# Fitting a nanobody to ribosomal protein L25

How does a binder cover a surface where oily and charged side chains lie side by side? Burying a hydrocarbon is usually favorable, but burying a charge means replacing the water around it. This site on the 50S ribosomal protein L25 of Staphylococcus aureus posed both problems, across a helix, strands and loops.

The target sequence: MASLKSIIRQGKQTRSDLKQLRKSGKVPAVVYGYGTKNVSVKVDEVEFIKVIREVGRNGVIELGVGSKTIKVMVADYQFDPLKNQITHIDFLAINMSEDVLLKYQFN

The starting nanobody: EVQLVESGGGTVQPGGSLRLSCEVSGTTDIIYVMGWDRQAPGKQRELVATIIGDDSIYYADSVKGRFAISRDKDKNTVYLEMNNLKPEDTAVYYCDVILVSPGGRFLPPSWGQGTQVTVSS

Predicted complex (target, then binder):
């Protein structure tokens, strides 16, 4: 299990704002699911890749969101093959119950 | 089936240089991340350098200024130029990649078999 910091994205963001985020090495993301409402965040691409190299695509991530840490997995992402770049990440907040852990460990 | 072929390891004296190569073949997936990890005896494996996408480069602090990573997209090859080598650089160096399928899904990371780098006084 690996940790990843994020920064909450407040307010309405344009297509141009998101392109600038990506140019600065950040990836826009959303967090939803158990115990959370949809929260827009951004994460550092290099740090995200380090986490994926450590725990894999289906690993559990401790995501820092504001002052809280939320256990998440990557539910989905968008990839631009022309730019060779991740453009968006969906993080699914999970409850670390016994049943949920068994599902992730064996899928 | 993806294959990673590493080369360029060997034994050098402190201050010496080596150039590692890793050719990726056997896949039509997008090669999104290419990089190098290393593992010294009795230590945990650590990330040394990585290229993310076409030109986002990361180096571990311990190798900044001494190592240079590059890739050749036409040959699907990643290189690690290692200069001013120190005894603490002695390790097995592993090439690794993250592939993205045509449907946009990350595949599990793939690793080579490793190549030994030994820096001896």
């Amino acid at each position: 299990m690996a940790s990843l910091k994020s920064i909450i994205r407040q307010g309405k963001q344009t297509r141009s704002d998101l392109k600038q985020l990506r140019k600065s090495g950040k990836v826009p993301a959303v967090v939803y699911g158990y115990g959370t409402k949809n929260v827009s965040v951004k994460v550092d691409e290099v740090e995200f890749i380090k986490v994926i190299r450590e725990v894999g695509r289906n690993g559990v991530i401790e995501l820092g969101v504001g002052s809280k840490t939320i256990k998440v997995m990557v539910a989905d992402y968008q990839f631009d093959p022309l730019k060779n770049q991740i453009t968006h990440i969906d993080f699914l907040a999970i409850n670390m119950s016994e049943d949920v852990l068994l599902k992730y460990q064996f899928n | 089936e993806v294959q990673l072929v590493e080369s360029g390891g060997g034994t050098v004296q402190p201050g010496g240089s080596l150039r590692l190569s890793c050719e990726v073949s056997g896949t039509t997936d997008i090669i999104y991340v290419m990089g190098w990890d290393r593992q010294a005896p009795g230590k945990q494996r650590e990330l040394v350098a990585t290229i993310i996408g076409d030109d986002s480069i990361y180096y571990a602090d311990s190798v900044k200024g001494r190592f240079a990573i590059s890739r050749d997209k036409d040959k699907n090859t990643v290189y690690l130029e290692m200069n001013n080598l120190k005894p603490e650089d002695t390790a097995v160096y592993y090439c690794d990649v993250i592939l993205v399928s045509p449907g946009g899904r990350f595949l599990p990371p793939s690793w080579g078999q490793g190549t030994q780098v030994t820096v001896s006084s």

Numbering runs sequentially along each chain, without an antibody scheme. All structures and binding effects here came from computation, and none was measured.

At the start, the binder's CDR1 lay against the target's Ile49, Phe79 and Pro81, CDR2 met the helix around Glu45 and Val46, and CDR3 reached Arg53 and Tyr77. A script chose changes to the binder, and each candidate was compared with the best so far, the working design.

## Y32F and G53N

Bearing Y32F and G53N, the binder was predicted to bind less strongly. In CDR1, Tyr32 had hydrogen-bonded to the target's Glu45 and nestled among Ile49, Phe79, Asn84 and Ile86, while Gly53 in CDR2 only grazed Asn84. The candidate could not be placed reliably, so the lost hydroxyl and the added side chain both remained suspects.

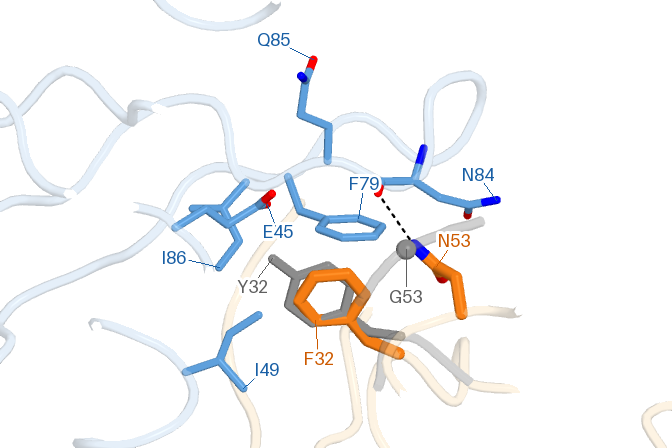
Y32F and G53N near the target's Glu45, Phe79 and Asn84, with old side chains gray, new ones orange and target residues blue. Only one of the repeated predictions is pictured each time, with dashes for its possible hydrogen bonds; the discussion ignores those that don't recur across predictions.

## G104L and F106L

Consider G104L with F106L, which improved predicted binding. In CDR3, Gly104 had offered a backbone hydrogen bond to the target's Tyr77; leucine instead lay against Phe79 and Pro81. Leu106 kept phenylalanine's backbone bond and contact with Tyr77 but lost the target's Ile86. Between them, the binder's Arg105 gained a salt bridge to Asp76 and contact with Tyr77. Either change could have helped, and both entered the working design.

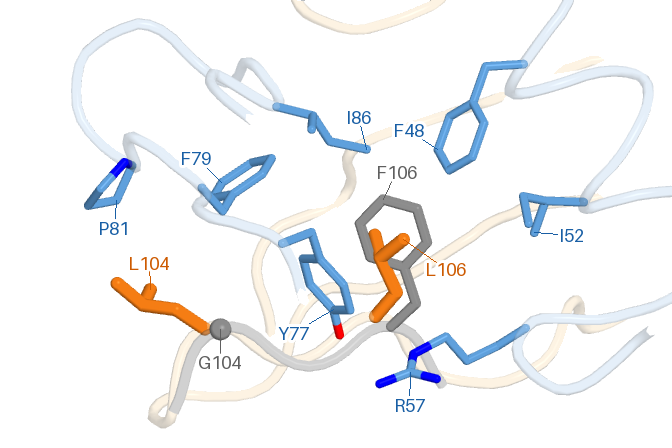
G104L and F106L near the target's Tyr77, Phe79, Pro81 and Ile86.

## I52K

For modelled binding, I52K was very harmful. The binder's Ile52, in CDR2, had covered the target's Glu45, Val46 and Ile49. Lysine formed a salt bridge with Glu45 but abandoned the other two, and the binder's Asp54 lost its hydrogen bond to Asn84. The ion pair apparently could not repay the lost hydrophobic cover.

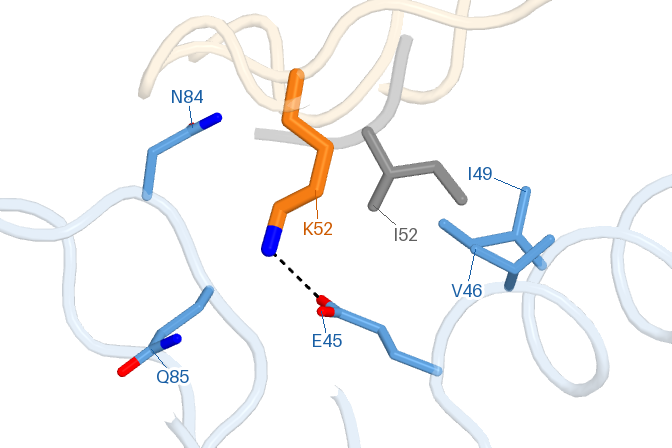
I52K beside the target's Glu45, Val46 and Ile49.

## Y32A and G53L

With Y32A and G53L, the binder was expected to bind far less strongly. Alanine removed the ring that had rested on the target's Ile49 and Phe79, and leucine added bulk near Asn84. No trustworthy arrangement emerged, and the two effects could not be separated.

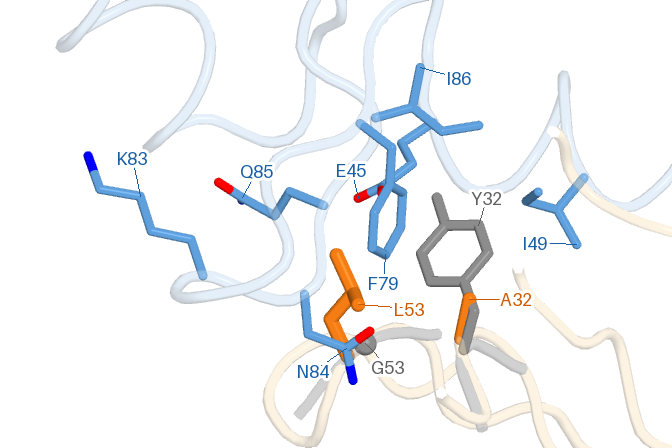
Y32A and G53L, laid onto the earlier design's pose, near the target's Ile49, Phe79 and Asn84.

## G35E

Next came G35E, which sharply worsened predicted binding. Gly35 in CDR1 had no stable partner, whereas glutamate formed a salt bridge with the target's Arg53. But the binder's Asp37 and Asp96 already paired with that arginine, so another acid may have crowded them. The binder's Leu47 also lost contact with Lys50, and Arg105 its bridge to Asp76.

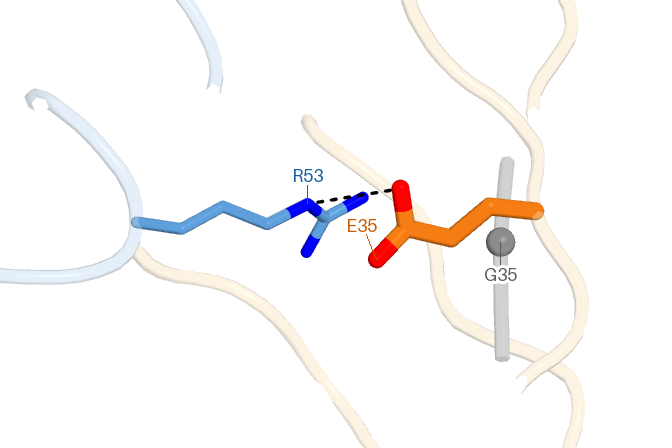
G35E beside the target's Arg53.

## S56L

For computed binding, S56L was beneficial. Ser56 in CDR2 had only brushed the target's Glu45, while leucine settled against Gly25, Glu45 and Val46. It probably buried surface that the short, polar serine had left open. Leu56 joined the working design.

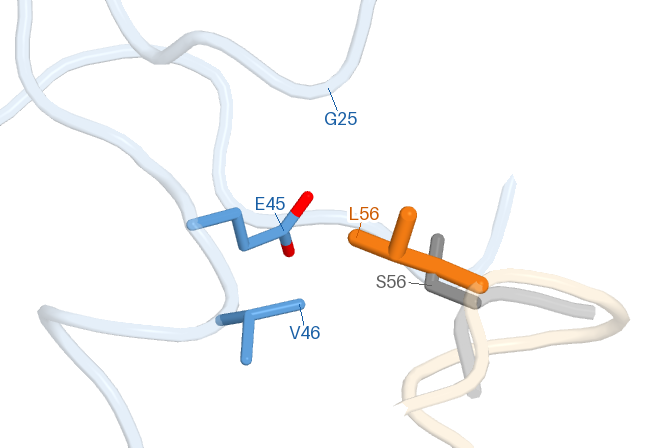
S56L beside the target's Gly25, Glu45 and Val46.

## L104G

Bearing the reversion L104G, the binder was predicted to bind less strongly. Leucine's hold on the target's Phe79 and Pro81 gave way to glancing contact with Tyr77 and Phe79, and the binder's Arg105 lost its bridge to Asp76 and its packing against Tyr77. This showed a contribution from Leu104 itself, perhaps partly through positioning its neighbor.

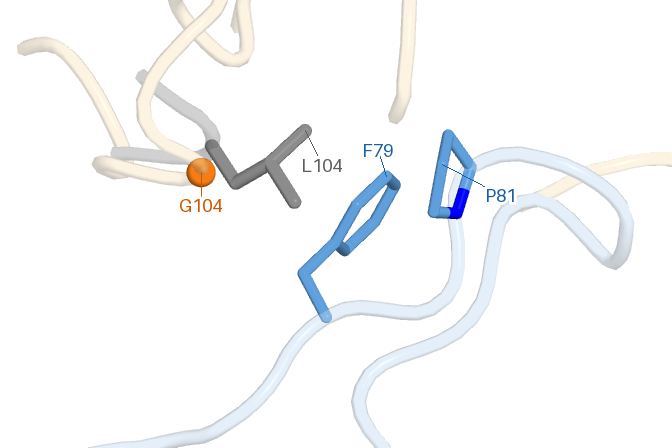
L104G beside the target's Phe79 and Pro81.

## L104A

Consider L104A, which also worsened modelled binding. Alanine made a backbone hydrogen bond to the target's Tyr77 but no longer covered Phe79 and Pro81, and the binder's Arg105 suffered the same losses. A methyl group seemed too short for the job.

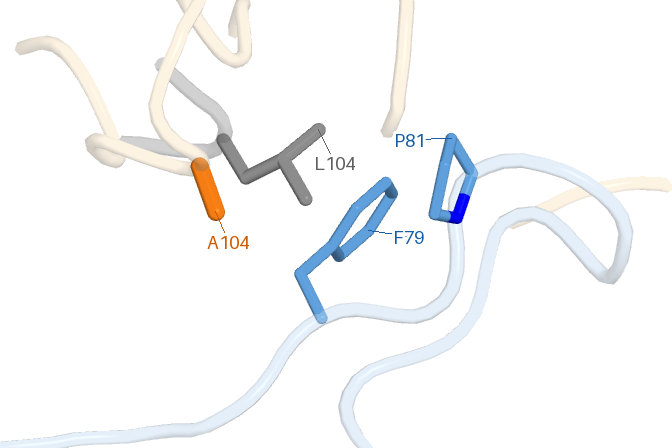
L104A beside the target's Phe79 and Pro81.

## V100L

For predicted binding, V100L was strongly detrimental. Both side chains at this CDR3 position touched the target's Phe79. With leucine, the binder gained backbone bonds to Tyr77, but its Ile30 lost Pro81, Ile31 lost a backbone bond to Asn84, and Leu56 lost Gly25. Such scattered losses suggested that the extra bulk had shifted the whole binder.

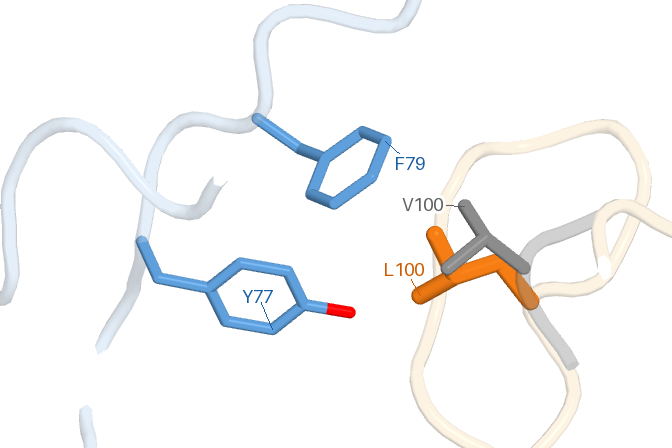
V100L near the target's Tyr77 and Phe79.

## I52V

Carrying I52V, the binder was expected to bind more strongly. Valine retained isoleucine's contacts with the target's Glu45, Val46 and Ile49, while the binder's Ile31 lost its backbone bond to Asn84. The contacts did not explain the gain, though the smaller side chain may have fitted more easily. Val52 entered the working design.

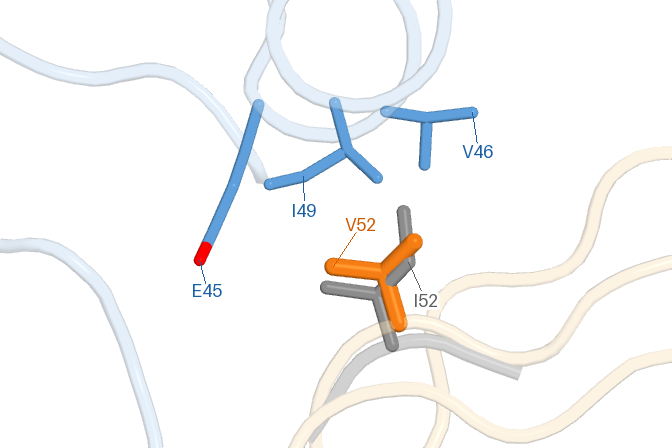
I52V beside the target's Glu45, Val46 and Ile49.

## G53D

Take G53D, which greatly worsened computed binding. Glycine had skimmed the target's Asn84, and aspartate found no lasting partner. The binder gained contacts elsewhere, including a backbone bond from Tyr32 to Asn84, but Val52 came away from Glu45, Val46 and Ile49. Glycine's small size or backbone freedom may have kept this loop seated.

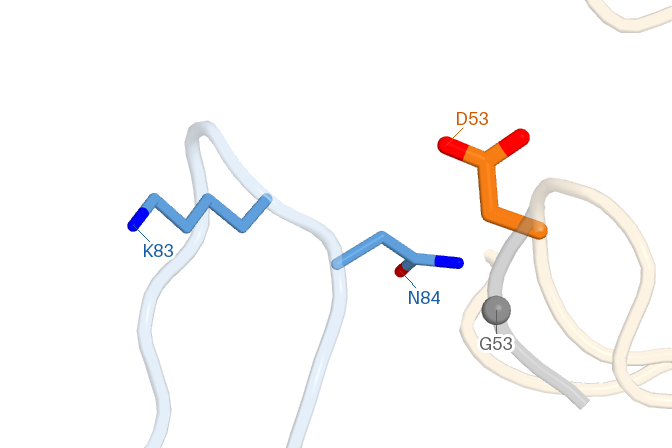
G53D near the target's Lys83 and Asn84.

## Y32R

For modelled binding, Y32R was severely harmful. Arginine could in principle have replaced tyrosine's bond to the target's Glu45, but it put a charge where the ring had met Ile49, Phe79 and Ile86, a likely mismatch. The complex was too uncertain for new contacts to be read.

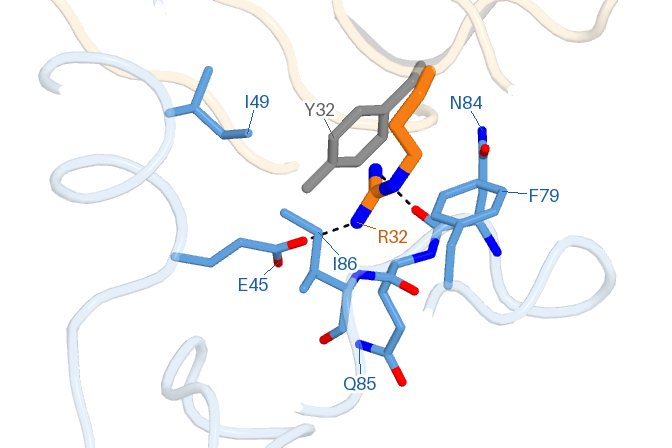
Y32R among the target's Glu45, Ile49, Phe79 and Ile86.

## Y32V

Bearing Y32V, the binder was predicted to bind far less strongly, again without a dependable placement. Valine was hydrophobic, but lacked both the broad ring and the hydroxyl that had reached the target's Glu45. Hydrophobicity alone appeared insufficient here.

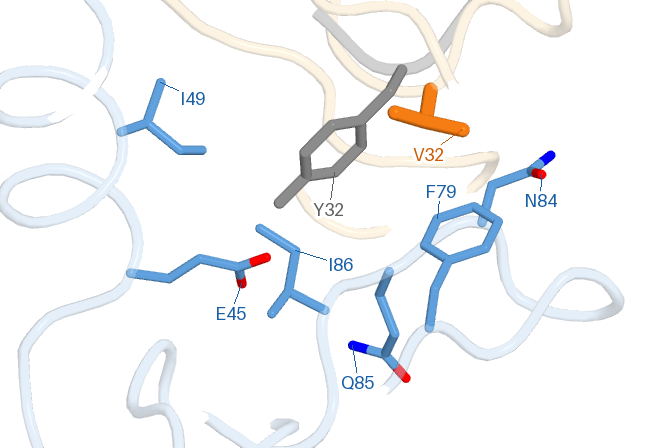
Y32V among the target's Glu45, Ile49, Phe79 and Ile86.

## L104E and R105Y

Consider L104E with R105Y, which worsened predicted binding. Glutamate traded leucine's cover of the target's Phe79 and Pro81 for a backbone bond to Tyr77. The binder's Arg105 had bridged to Asp76, leaned on Tyr77 and hydrogen-bonded to its backbone, despite the like charge of the target's Arg57 nearby. Tyrosine only rested against Arg57. Relieving that repulsion apparently did not offset the combined losses.

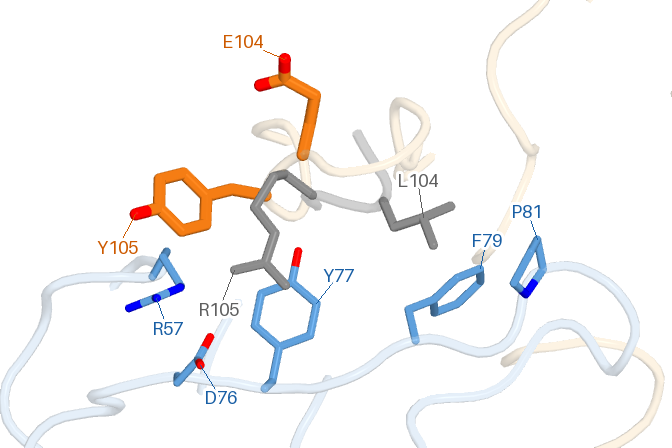
L104E and R105Y near the target's Arg57, Asp76, Tyr77, Phe79 and Pro81.

## I30L

For computed binding, I30L was essentially inconsequential. In CDR1, leucine kept isoleucine's contacts with the target's Phe79 and Pro81 and added Asn84. The binder's Ile31 regained its backbone bond to Asn84, while Leu104 lost Phe79. Gains and losses seemed to cancel, and Ile30 stayed.

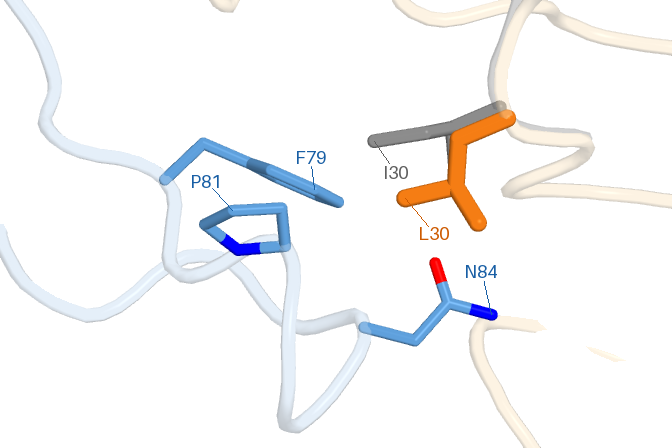
I30L beside the target's Phe79, Pro81 and Asn84.

## D54E

With D54E, the binder was expected to bind with about the same strength. The longer acid in CDR2 preserved the hydrogen bond to the target's Asn84 and also lay against it, and the binder's Ile31 recovered its backbone bond there. Either length seemed adequate, and Asp54 stayed.

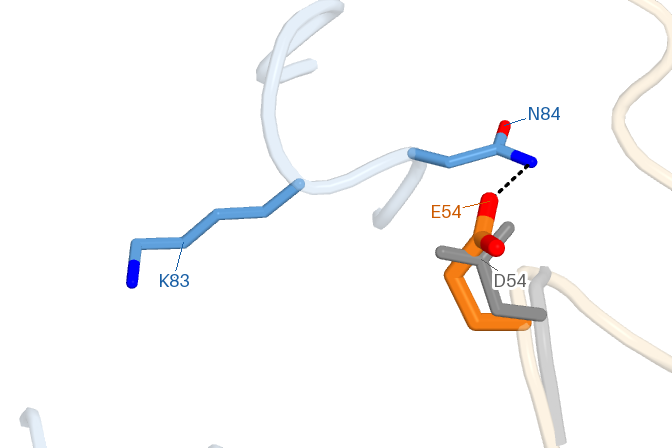
D54E near the target's Lys83 and Asn84.

## D96G

Consider D96G, which left predicted binding about the same. Glycine gave up this CDR3 position's salt bridge to the target's Arg53, while the binder's Trp111 came to rest against that arginine. The new contact, with the framework's Asp37 still available, may have compensated. Asp96 was retained.

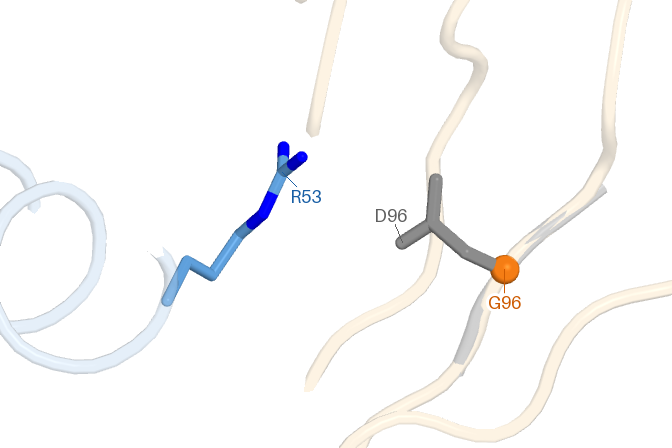
D96G near the target's Arg53.

## The resulting design

The best design overall carried I52V, S56L, G104L and F106L. It was predicted to bind far better than the start, with a confidently modelled interface.

Its sequence: EVQLVESGGGTVQPGGSLRLSCEVSGTTDIIYVMGWDRQAPGKQRELVATIVGDDLIYYADSVKGRFAISRDKDKNTVYLEMNNLKPEDTAVYYCDVILVSPGLRLLPPSWGQGTQVTVSS

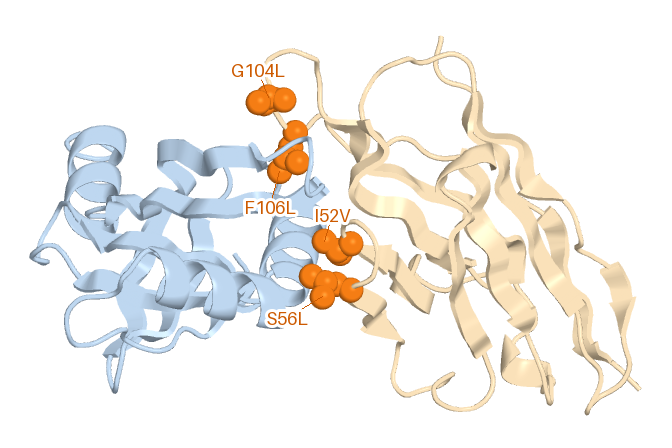
The final complex, with the target pale blue, the binder pale orange and side chains that differ from the start as orange spheres.

## What this target wanted

The predictions favored hydrophobic side chains of the right size. At the center, the binder's Tyr32 combined a ring against the target's Ile49, Phe79 and Ile86 with a hydrogen bond to Glu45. On the helix, they favored compact valine at binder position 52 and leucine at 56, with glycine kept at 53. Around the target's Phe79, they favored valine at binder position 100 and leucine at 104, and accepted isoleucine or leucine at 30.

Polar contacts completed the modelled interface. The binder's Arg105 paired with the target's Asp76, Leu106 held Tyr77 through a backbone bond, and either acid at 54 served Asn84. The binder's Asp37 and Asp96 met the target's Arg53, although Asp96 appeared dispensable.

The predictions argued against replacing the binder's Tyr32, shrinking Leu104, enlarging Val100 or introducing charge at 35, 52 or 53. Even a new salt bridge was a poor trade when existing packing was lost with it.